# Changing a nanobody against a single-strand DNA-binding protein

The target was a single-strand DNA-binding protein from Nonomuraea.

Target sequence: MDHNDVQLTGKLSGAPEHREMPSGDTQTAWRLVVRRPQPRPRAVVDTIRCVTYDPDVTAFVEGLASGDRMEVSGAIRCRIYGPPHAKVWRYVVEVASATRAPVPAAEAVVTC

Starting nanobody, numbered sequentially along the chain: EVQLVESGGGLVQAGGSLRLSCVASGITISDSAMAWYRQPPGNERDWVATIVDEEIIYADSVKGRFTVSRDNAKNTLYLQMNSLEPEDTATYYCWDYFNKIWGQGTLVTVSS

Modelled complex:
């Protein structure tokens, strides 16, 4: 029994983009910026590509502004391009559900 | 509807240069994963290069002589071919990995 379950919390970076797939489905794509829990002063972030085909998730993400925080649940998907001997690998999180996430305690002290 | 139209092929002497174009419609070429392939007369279609985002990878046989670029304003993918050899004679195709479509091809003939 294979398992693939991803949960992330982070900030929306930029605006979501929409694309019609060959299947006729609409793909919504966005970038989620996830801060690593490092105590160092230098911020280390991961920018994770997210996609969805669920209209409810799309509507939710469209309601956000860049910098708004969200929590997503889904699965990691691999896309491979090129011939077997010269592959280019890309990974995305296919989001099945999303909700607004709270501002982290450290940032909540700031009124802006 | 996605369409790819190659142009710029022709007859050129060995050592010469040629620039191929692939004009896309129905997609934004910078959002897709694209490739150049070629089919020598009587042979199978061979991979030439892949471009995904800012990453470009080339077949060993063309590395250093061929350059892929994009013009996002014209929604066009280019293949600049320098130091052409008779072995480069082929019909050249652009390929869209996302939509899984080929263009119609443009013939390049390199004479000795």
């Amino acid at each position: 029994m294979d398992h693939n379950d991803v949960q992330l919390t982070g900030k929306l970076s930029g605006a979501p983009e929409h694309r019609e797939m060959p299947s006729g489905d609409t793909q919504t794509a966005w970038r989620l910026v996830v801060r690593r829990p490092q105590p160092r002063p230098r911020a280390v972030v991961d920018t994770i590509r997210c996609v969805t085909y669920d209209p409810d998730v799309t509507a939710f993400v469209e309601g956000l502004a860049s910098g708004d925080r969200m929590e997503v649940s889904g699965a990691i998907r691999c896309r491979i391009y090129g011939p077997p001997h010269a592959k280019v690998w890309r990974y995305v999180v296919e989001v099945a559900s999303a909700t607004r996430a709270p501002v982290p305690a450290a940032e909540a002290v700031v009124t802006c | 509807e996605v369409q790819l139209v190659e142009s710029g092929g022709g007859l050129v002497q060995a050592g010469g240069s040629l620039r191929l174009s692939c004009v896309a419609s129905g997609i934004t070429i910078s959002d897709s994963a694209m490739a150049w392939y070629r089919q020598p007369p009587g042979n199978e279609r061979d991979w030439v290069a892949t471009i995904v985002d800012e990453e470009i990878i080339y077949a060993d046989s063309v590395k250093g002589r061929f350059t892929v670029s994009r013009d996002n304003a014209k929604n066009t993918l280019y293949l600049q071919m320098n130091s052409l050899e008779p072995e480069d004679t082929a019909t050249y195709y652009c390929w869209d990995y996302f939509n899984k479509i080929w263009g119609q091809g443009t013939l390049v003939t390199v004479s000795s």

All structures here were computed, and every statement about binding is a prediction from those models, not a measurement.

## Asp53 to Trp

The first candidate put tryptophan in place of Asp53 in the nanobody's CDR2, and predicted affinity was about the same. The aspartate had formed salt bridges with the target's Arg49 and Arg90; the indole lay against both and reached Val92. Nanobody Asp31 and Glu54 took over pairing with Arg49, while Val52 lost a backbone hydrogen bond to Arg90. Gains and losses seemed to cancel, and the starting design remained the baseline.

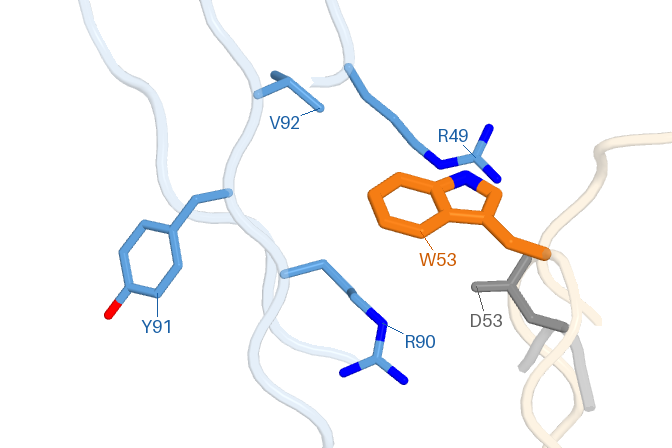
Tryptophan in place of Asp53, with the old side chain gray, the new one orange, and target residues including Arg49, Arg90 and Val92 blue. The close-ups each come from a single predicted structure, whose polar contacts are dashed; some don't hold up in repeat predictions, and the text doesn't count them.

## Thr50 to Ser, Phe98 to Trp

Serine in place of Thr50 in CDR2, with tryptophan in place of Phe98 in CDR3, was predicted to be harmless but no help. Position 50 only grazed the target either way. The larger ring at 98 kept target Arg19 and traded Tyr81 for Met21, Gln27 and Arg79, while the nanobody's Asp31 lost its backbone hydrogen bond to Arg19. Neither change was kept.

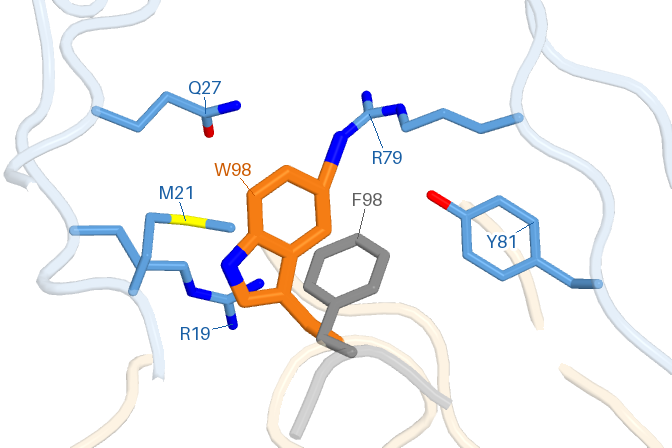
Tryptophan in place of Phe98, with target Arg19, Met21, Gln27, Arg79 and Tyr81.

## Tyr97 to Asn

With asparagine in place of Tyr97 in CDR3, predicted affinity was far lower. The tyrosine had rested on the target's Tyr81 and Gly82 and hydrogen-bonded to the Gly82 backbone. Asparagine is polar too, but probably too short to do both jobs. The nanobody could no longer be placed reliably, and the baseline stood.

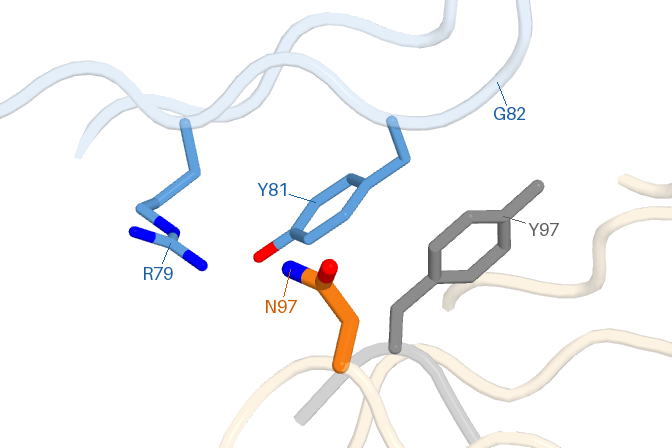
Asparagine in place of Tyr97, near target Arg79, Tyr81 and Gly82.

## Ile57 to Leu, Tyr97 to Gln

Leucine in place of Ile57 in CDR2 and glutamine in place of Tyr97 came out far behind in the prediction and were dropped. The isoleucine had touched target Val88, but the new binding geometry was too uncertain to read. Losing the tyrosine ring was the likelier cause, though leucine may have contributed.

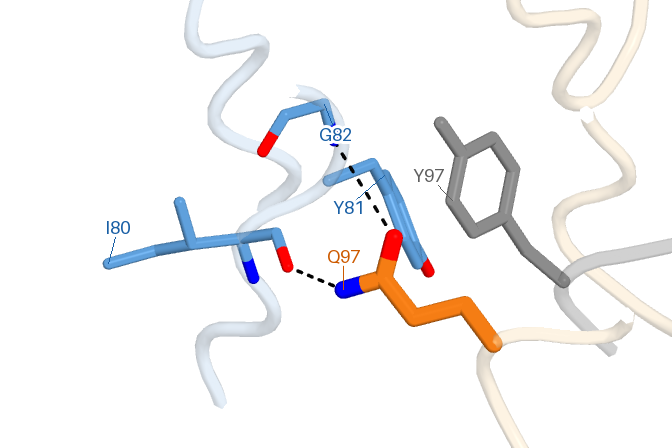
Glutamine in place of Tyr97, near target Ile80, Tyr81 and Gly82.

## Ile57 to Val, Tyr97 to Ala

Valine in place of Ile57, together with alanine in place of Tyr97, had a negative predicted effect. Both shortened side chains that had met the target, at Val88 and at Tyr81 and Gly82 respectively. No dependable complex emerged, so lost packing was only a plausible explanation. The pair was set aside.

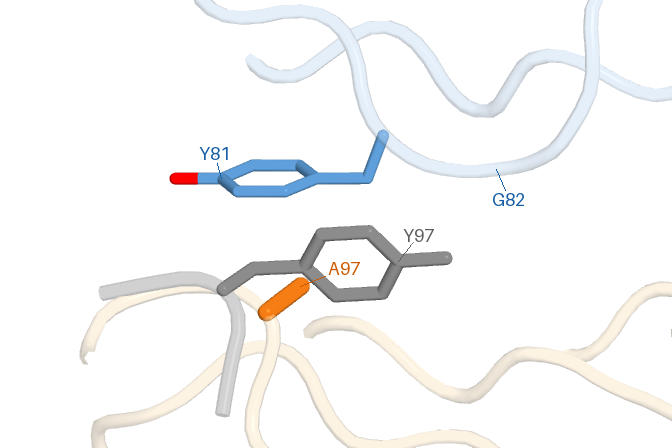
Alanine in place of Tyr97, near target Tyr81 and Gly82.

## Val52 to Tyr

Tyrosine in place of Val52 in CDR2 was predicted to be very harmful. The valine had nestled among the target's Tyr81, Val88 and Arg90, a space that may be too tight for an aromatic ring. The model found no convincing placement, and valine stayed.

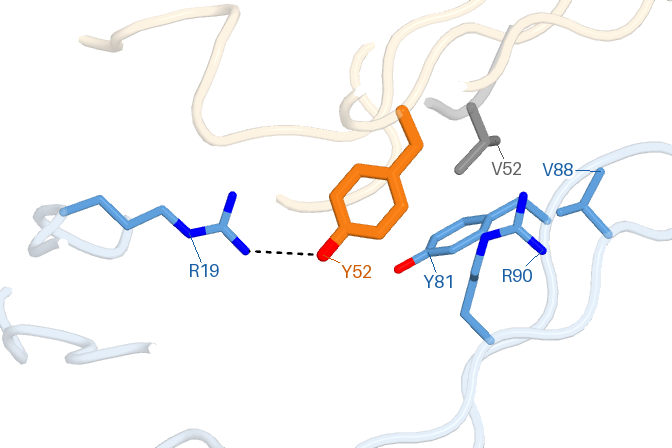
Tyrosine in place of Val52, among target Tyr81, Val88 and Arg90.

## Thr50 to Leu, Asn99 to Phe

A candidate with leucine in place of Thr50 and phenylalanine in place of Asn99 in CDR3 came out level in the prediction. Leucine filled in against target Tyr81 and Val88, and phenylalanine touched Pro22 as asparagine had. However, nanobody Val52 lost its backbone hydrogen bond to Arg90, and Tyr97 its packing on Gly82, perhaps offsetting the added contact. The baseline was unchanged.

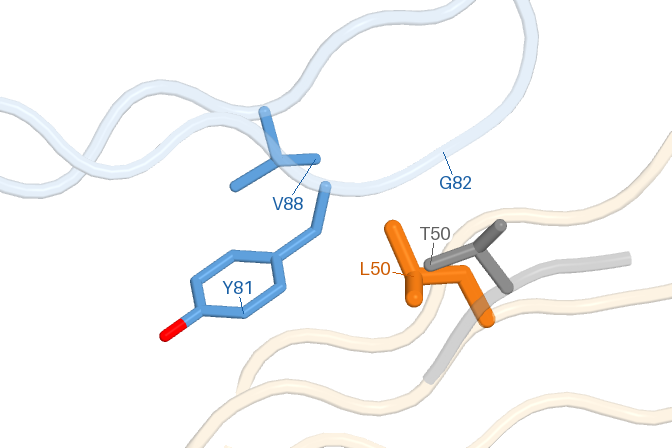
Leucine in place of Thr50, beside target Tyr81, Gly82 and Val88.

## Tyr97 to Arg, Phe98 to Trp

Arginine in place of Tyr97, plus tryptophan in place of Phe98, was far inferior by the score and was discarded. The docking was uncertain. Since Trp98 had been tolerated earlier, suspicion fell on the arginine, which removed the ring from target Tyr81 and brought positive charge toward an arginine-rich surface.

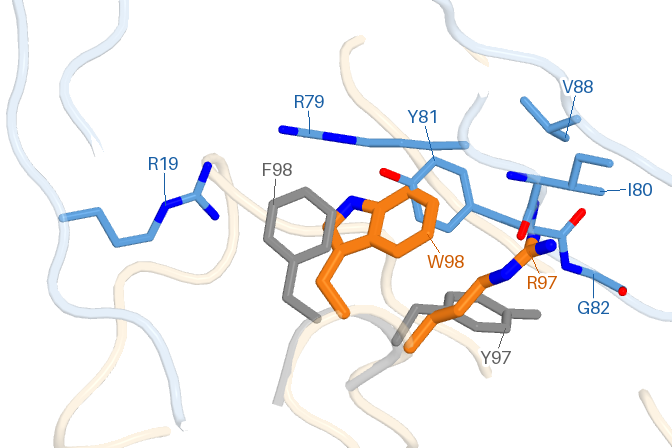
Arginine in place of Tyr97 and tryptophan in place of Phe98, laid onto the earlier design's pose near target Arg19, Arg79 and Tyr81.

## Thr50 to Asp, Ile57 to Val

Predicted affinity was much lower with aspartate in place of Thr50 and valine in place of Ile57, and no trustworthy pose appeared. Threonine had sat near the target's Gly82 and Val88, which offer a carboxylate no charged partner, while valine may have loosened the contact with Val88. Their effects could not be separated, and both were dropped.

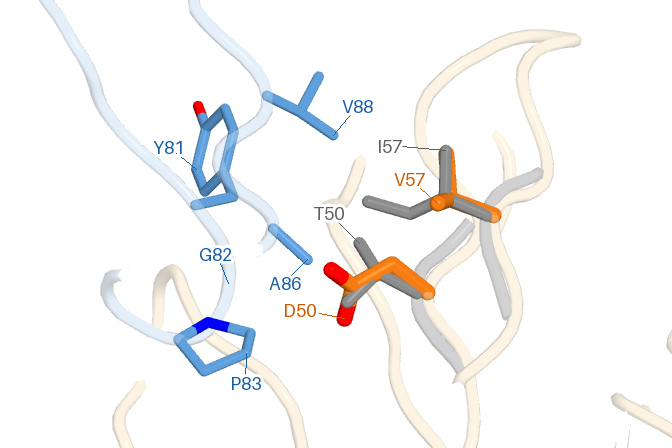
Aspartate in place of Thr50 and valine in place of Ile57, laid onto the earlier design's pose near target Tyr81, Gly82 and Val88.

## Asp53 to Tyr, Tyr97 to Phe

Tyrosine in place of Asp53 and phenylalanine in place of Tyr97 came out behind in the prediction and were not retained. Tyr53 exchanged salt bridges for packing on target Arg49 and Arg90, and Val52 lost its backbone bond, much as with the neutral tryptophan change. Phe97 still covered target Tyr81 and Gly82 but made no hydrogen bond, suggesting that the missing hydroxyl mattered.

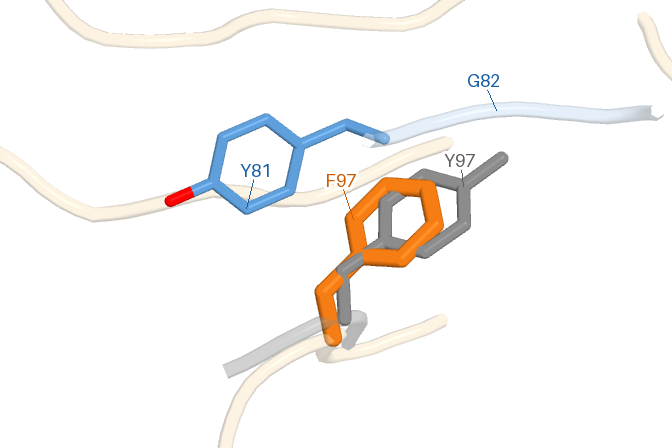
Phenylalanine in place of Tyr97, against target Tyr81 and Gly82.

## Asp53 to Asn, Ile57 to Ser

The predicted effect of asparagine in place of Asp53 and serine in place of Ile57 was strongly negative. Asparagine offered the target's Arg49 and Arg90 neither a charge nor a broad ring, and serine offered Val88 little hydrophobic surface. Either could explain the lack of a settled pose, and the starting design remained the baseline.

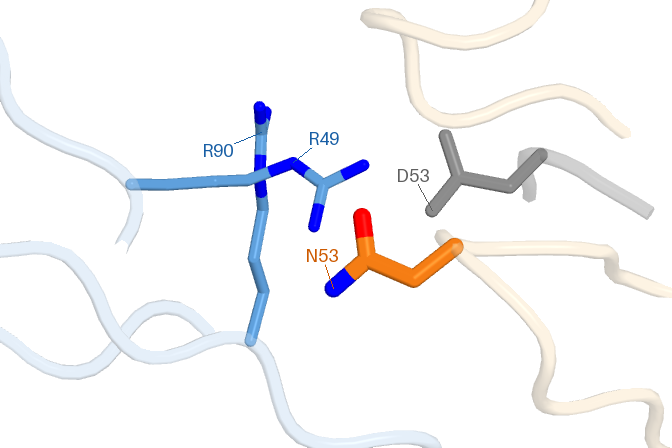
Asparagine in place of Asp53, near target Arg49 and Arg90.

## Asp53 to Trp, Phe98 to Asp

Tryptophan in place of Asp53, now with aspartate in place of Phe98, came out ahead in the prediction. Trp53 again covered target Arg49, Arg90 and Val92. Where phenylalanine had leaned on target Arg19 and Tyr81, Asp98 formed salt bridges with Arg19 and Arg79 and a hydrogen bond with Tyr81. Nanobody Asp31 and Val52 each lost a backbone hydrogen bond.

Because Trp53 alone had been neutral, the gain probably depended on Asp98, whose small polar side chain suited these arginines. This candidate became the baseline.

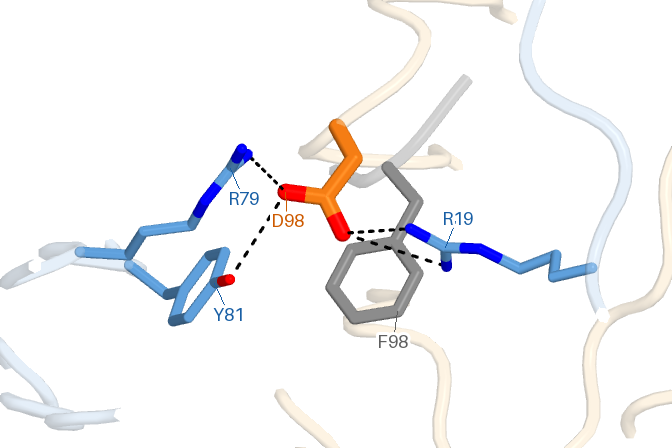
Aspartate in place of Phe98, with target Arg19, Arg79 and Tyr81.

## Gly26 to Arg, Asp98 to Thr

Arginine in place of Gly26 in CDR1 and threonine in place of Asp98 left predicted affinity roughly unchanged. Glycine had brushed target Glu20, and arginine found no lasting partner. Threonine gave up both salt bridges and touched target Pro22 instead, so being small and polar may have mattered more at 98 than being charged. The baseline kept Gly26 and Asp98.

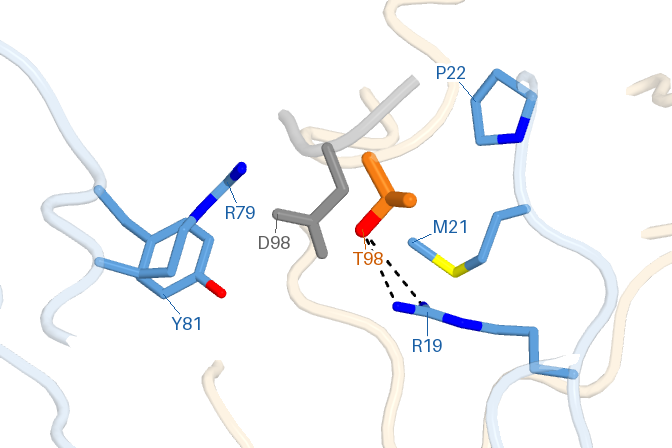
Threonine in place of Asp98, near target Arg19, Pro22 and Arg79.

## Thr28 to Gln, Ala33 to Pro

In CDR1, glutamine in place of Thr28 and proline in place of Ala33 had a neutral predicted effect. Glutamine let go of target Arg19, which threonine had touched, while proline met Tyr81 just as alanine had. Both positions seemed to have some latitude, but neither change was adopted.

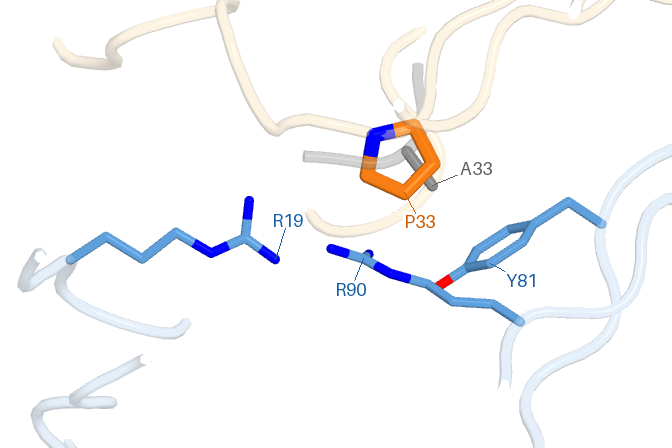
Proline in place of Ala33, with target Arg19, Tyr81 and Arg90.

## Glu55 to Gln, Tyr97 to Gln

Glutamine in place of both Glu55 in CDR2 and Tyr97 was inferior by the score. Gln55 lost the salt bridge to target Arg90 and touched Val88 instead. Gln97 hydrogen-bonded to the target backbone at Ile80 and Gly82 and still met Tyr81, as Asp98 now did too. The missing charge, the missing ring or both may have been responsible, and the baseline held.

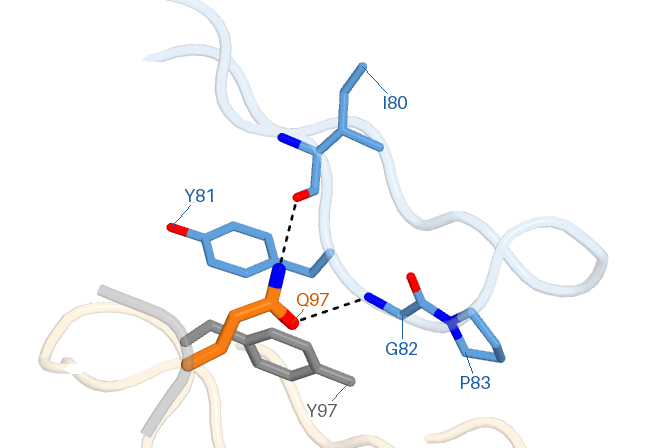
Glutamine in place of Tyr97, beside target Ile80, Tyr81 and Gly82.

## Val52 to Ile, Asn99 to Phe

Isoleucine in place of Val52, with phenylalanine in place of Asn99, was predicted to be helpful. Isoleucine kept valine's target partners, Tyr81, Val88 and Arg90, adding just one carbon where tyrosine had added a ring. Phe99 extended the contact from target Pro22 to Met21, and Asp98 settled against both. Closer hydrophobic packing was a plausible reason, though neither change was tested alone. Both entered the baseline.

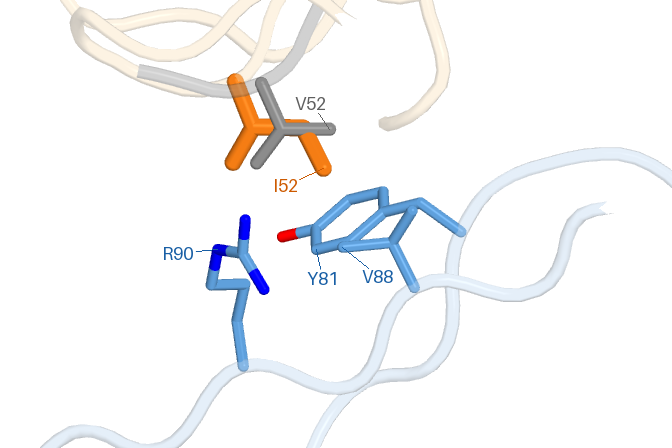
Isoleucine in place of Val52, among target Tyr81, Val88 and Arg90.

## Ile27 to Leu

Leucine in place of Ile27 in CDR1 gave higher predicted affinity. Neither side chain made sustained contact with the target, but nearby Ser30 gained a hydrogen bond to target Glu17 and a backbone hydrogen bond to Arg19. Leucine probably acted indirectly by adjusting the loop's shape, and it was carried forward.

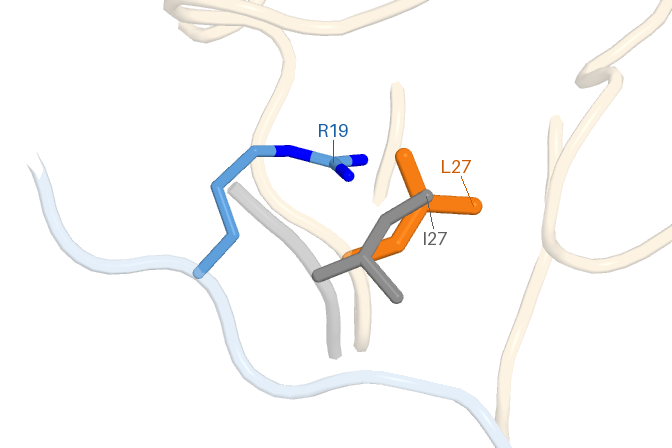
Leucine in place of Ile27, with target Arg19.

## Asp98 to Tyr, Phe99 to Asp

Tyrosine in place of Asp98 and aspartate in place of Phe99 came out far behind in the prediction. Tyr98 rested on target Arg19 and Tyr81, and Asp99 paired with Arg19, but the Arg79 salt bridge and both residues' packing on Met21 and Pro22 disappeared. Nanobody Ser30 and Tyr97 also lost backbone hydrogen bonds. The order of acid and ring along the loop apparently mattered, and the baseline stayed.

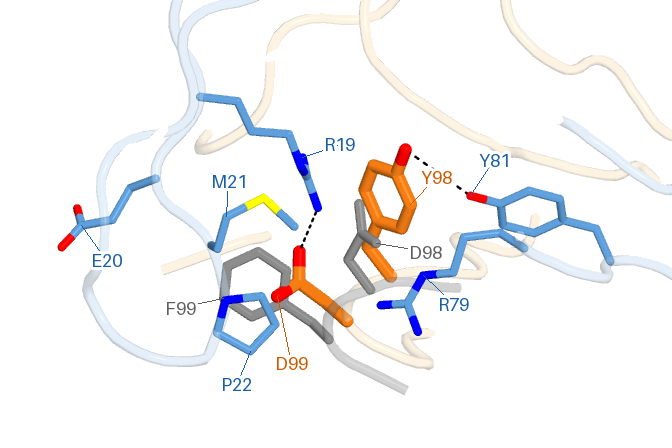
Tyrosine in place of Asp98 and aspartate in place of Phe99, near target Arg19, Met21, Pro22 and Arg79.

## Phe99 to Ile

With isoleucine in place of Phe99, the predicted effect was sharply negative. It kept target Met21 but left Pro22 for Arg19. Nanobody Thr28 and Ser30 lost their backbone hydrogen bonds to Arg19, and Asp31 its packing on Glu17, despite new hydrogen bonds from Ser32 to Arg19 and Asp98 to Tyr81. The branched side chain may have disturbed how Arg19 met CDR1, and it was not kept.

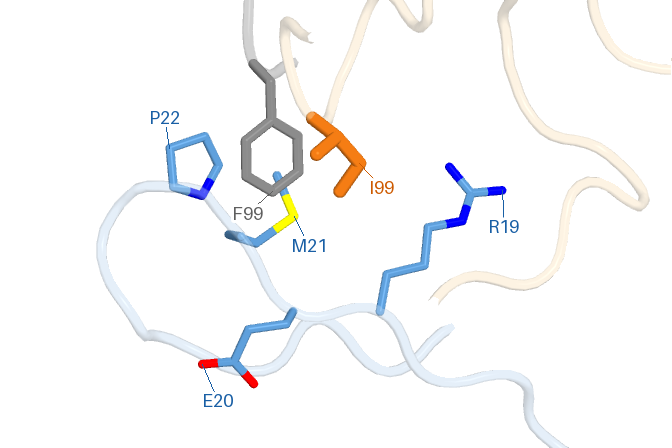
Isoleucine in place of Phe99, near target Arg19, Met21 and Pro22.

## What this target wants from a binder

The best design carried Leu27, Ile52, Trp53, Asp98 and Phe99. It came out far ahead of the start in the prediction, with a confidently modelled interface.

Final nanobody: EVQLVESGGGLVQAGGSLRLSCVASGLTISDSAMAWYRQPPGNERDWVATIIWEEIIYADSVKGRFTVSRDNAKNTLYLQMNSLEPEDTATYYCWDYDFKIWGQGTLVTVSS

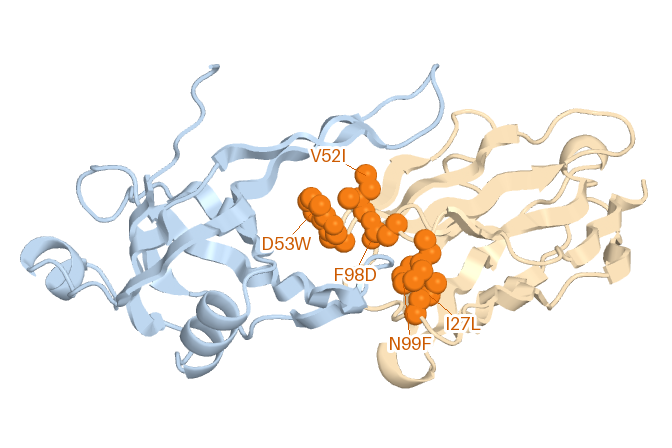
The final complex, with the target pale blue, the nanobody pale orange and the changed side chains as orange spheres.

The predictions favored a binder built around the target's Tyr81 and Gly82. Nanobody Tyr97 supplied both a ring and a hydroxyl there, and every candidate replacing it fell behind. Ala33 and a medium aliphatic residue at 52 also met Tyr81, while Ile57 covered target Val88 and framework Trp47 covered Pro83 and Ala86.

The target's arginines were served by a mix of acids and rings. The models favored a small polar residue at 98, where aspartate paired with Arg19 and Arg79, supported by nanobody Asp96 at Arg19, Asp31 at Arg49 and Glu55 at Arg90. Position 53 accepted either aspartate or tryptophan. Phenylalanine suited 99, over target Met21 and Pro22, and Leu27 appeared to help CDR1 hydrogen-bond to Glu17 and Arg19.

The predictions argued against replacing Tyr97, putting a bulky ring at 52 or using isoleucine at 99. Less certainly, since these changes came in pairs, they disfavored an acid at 50 or 99, removing the charge at 55 and shortening Ile57.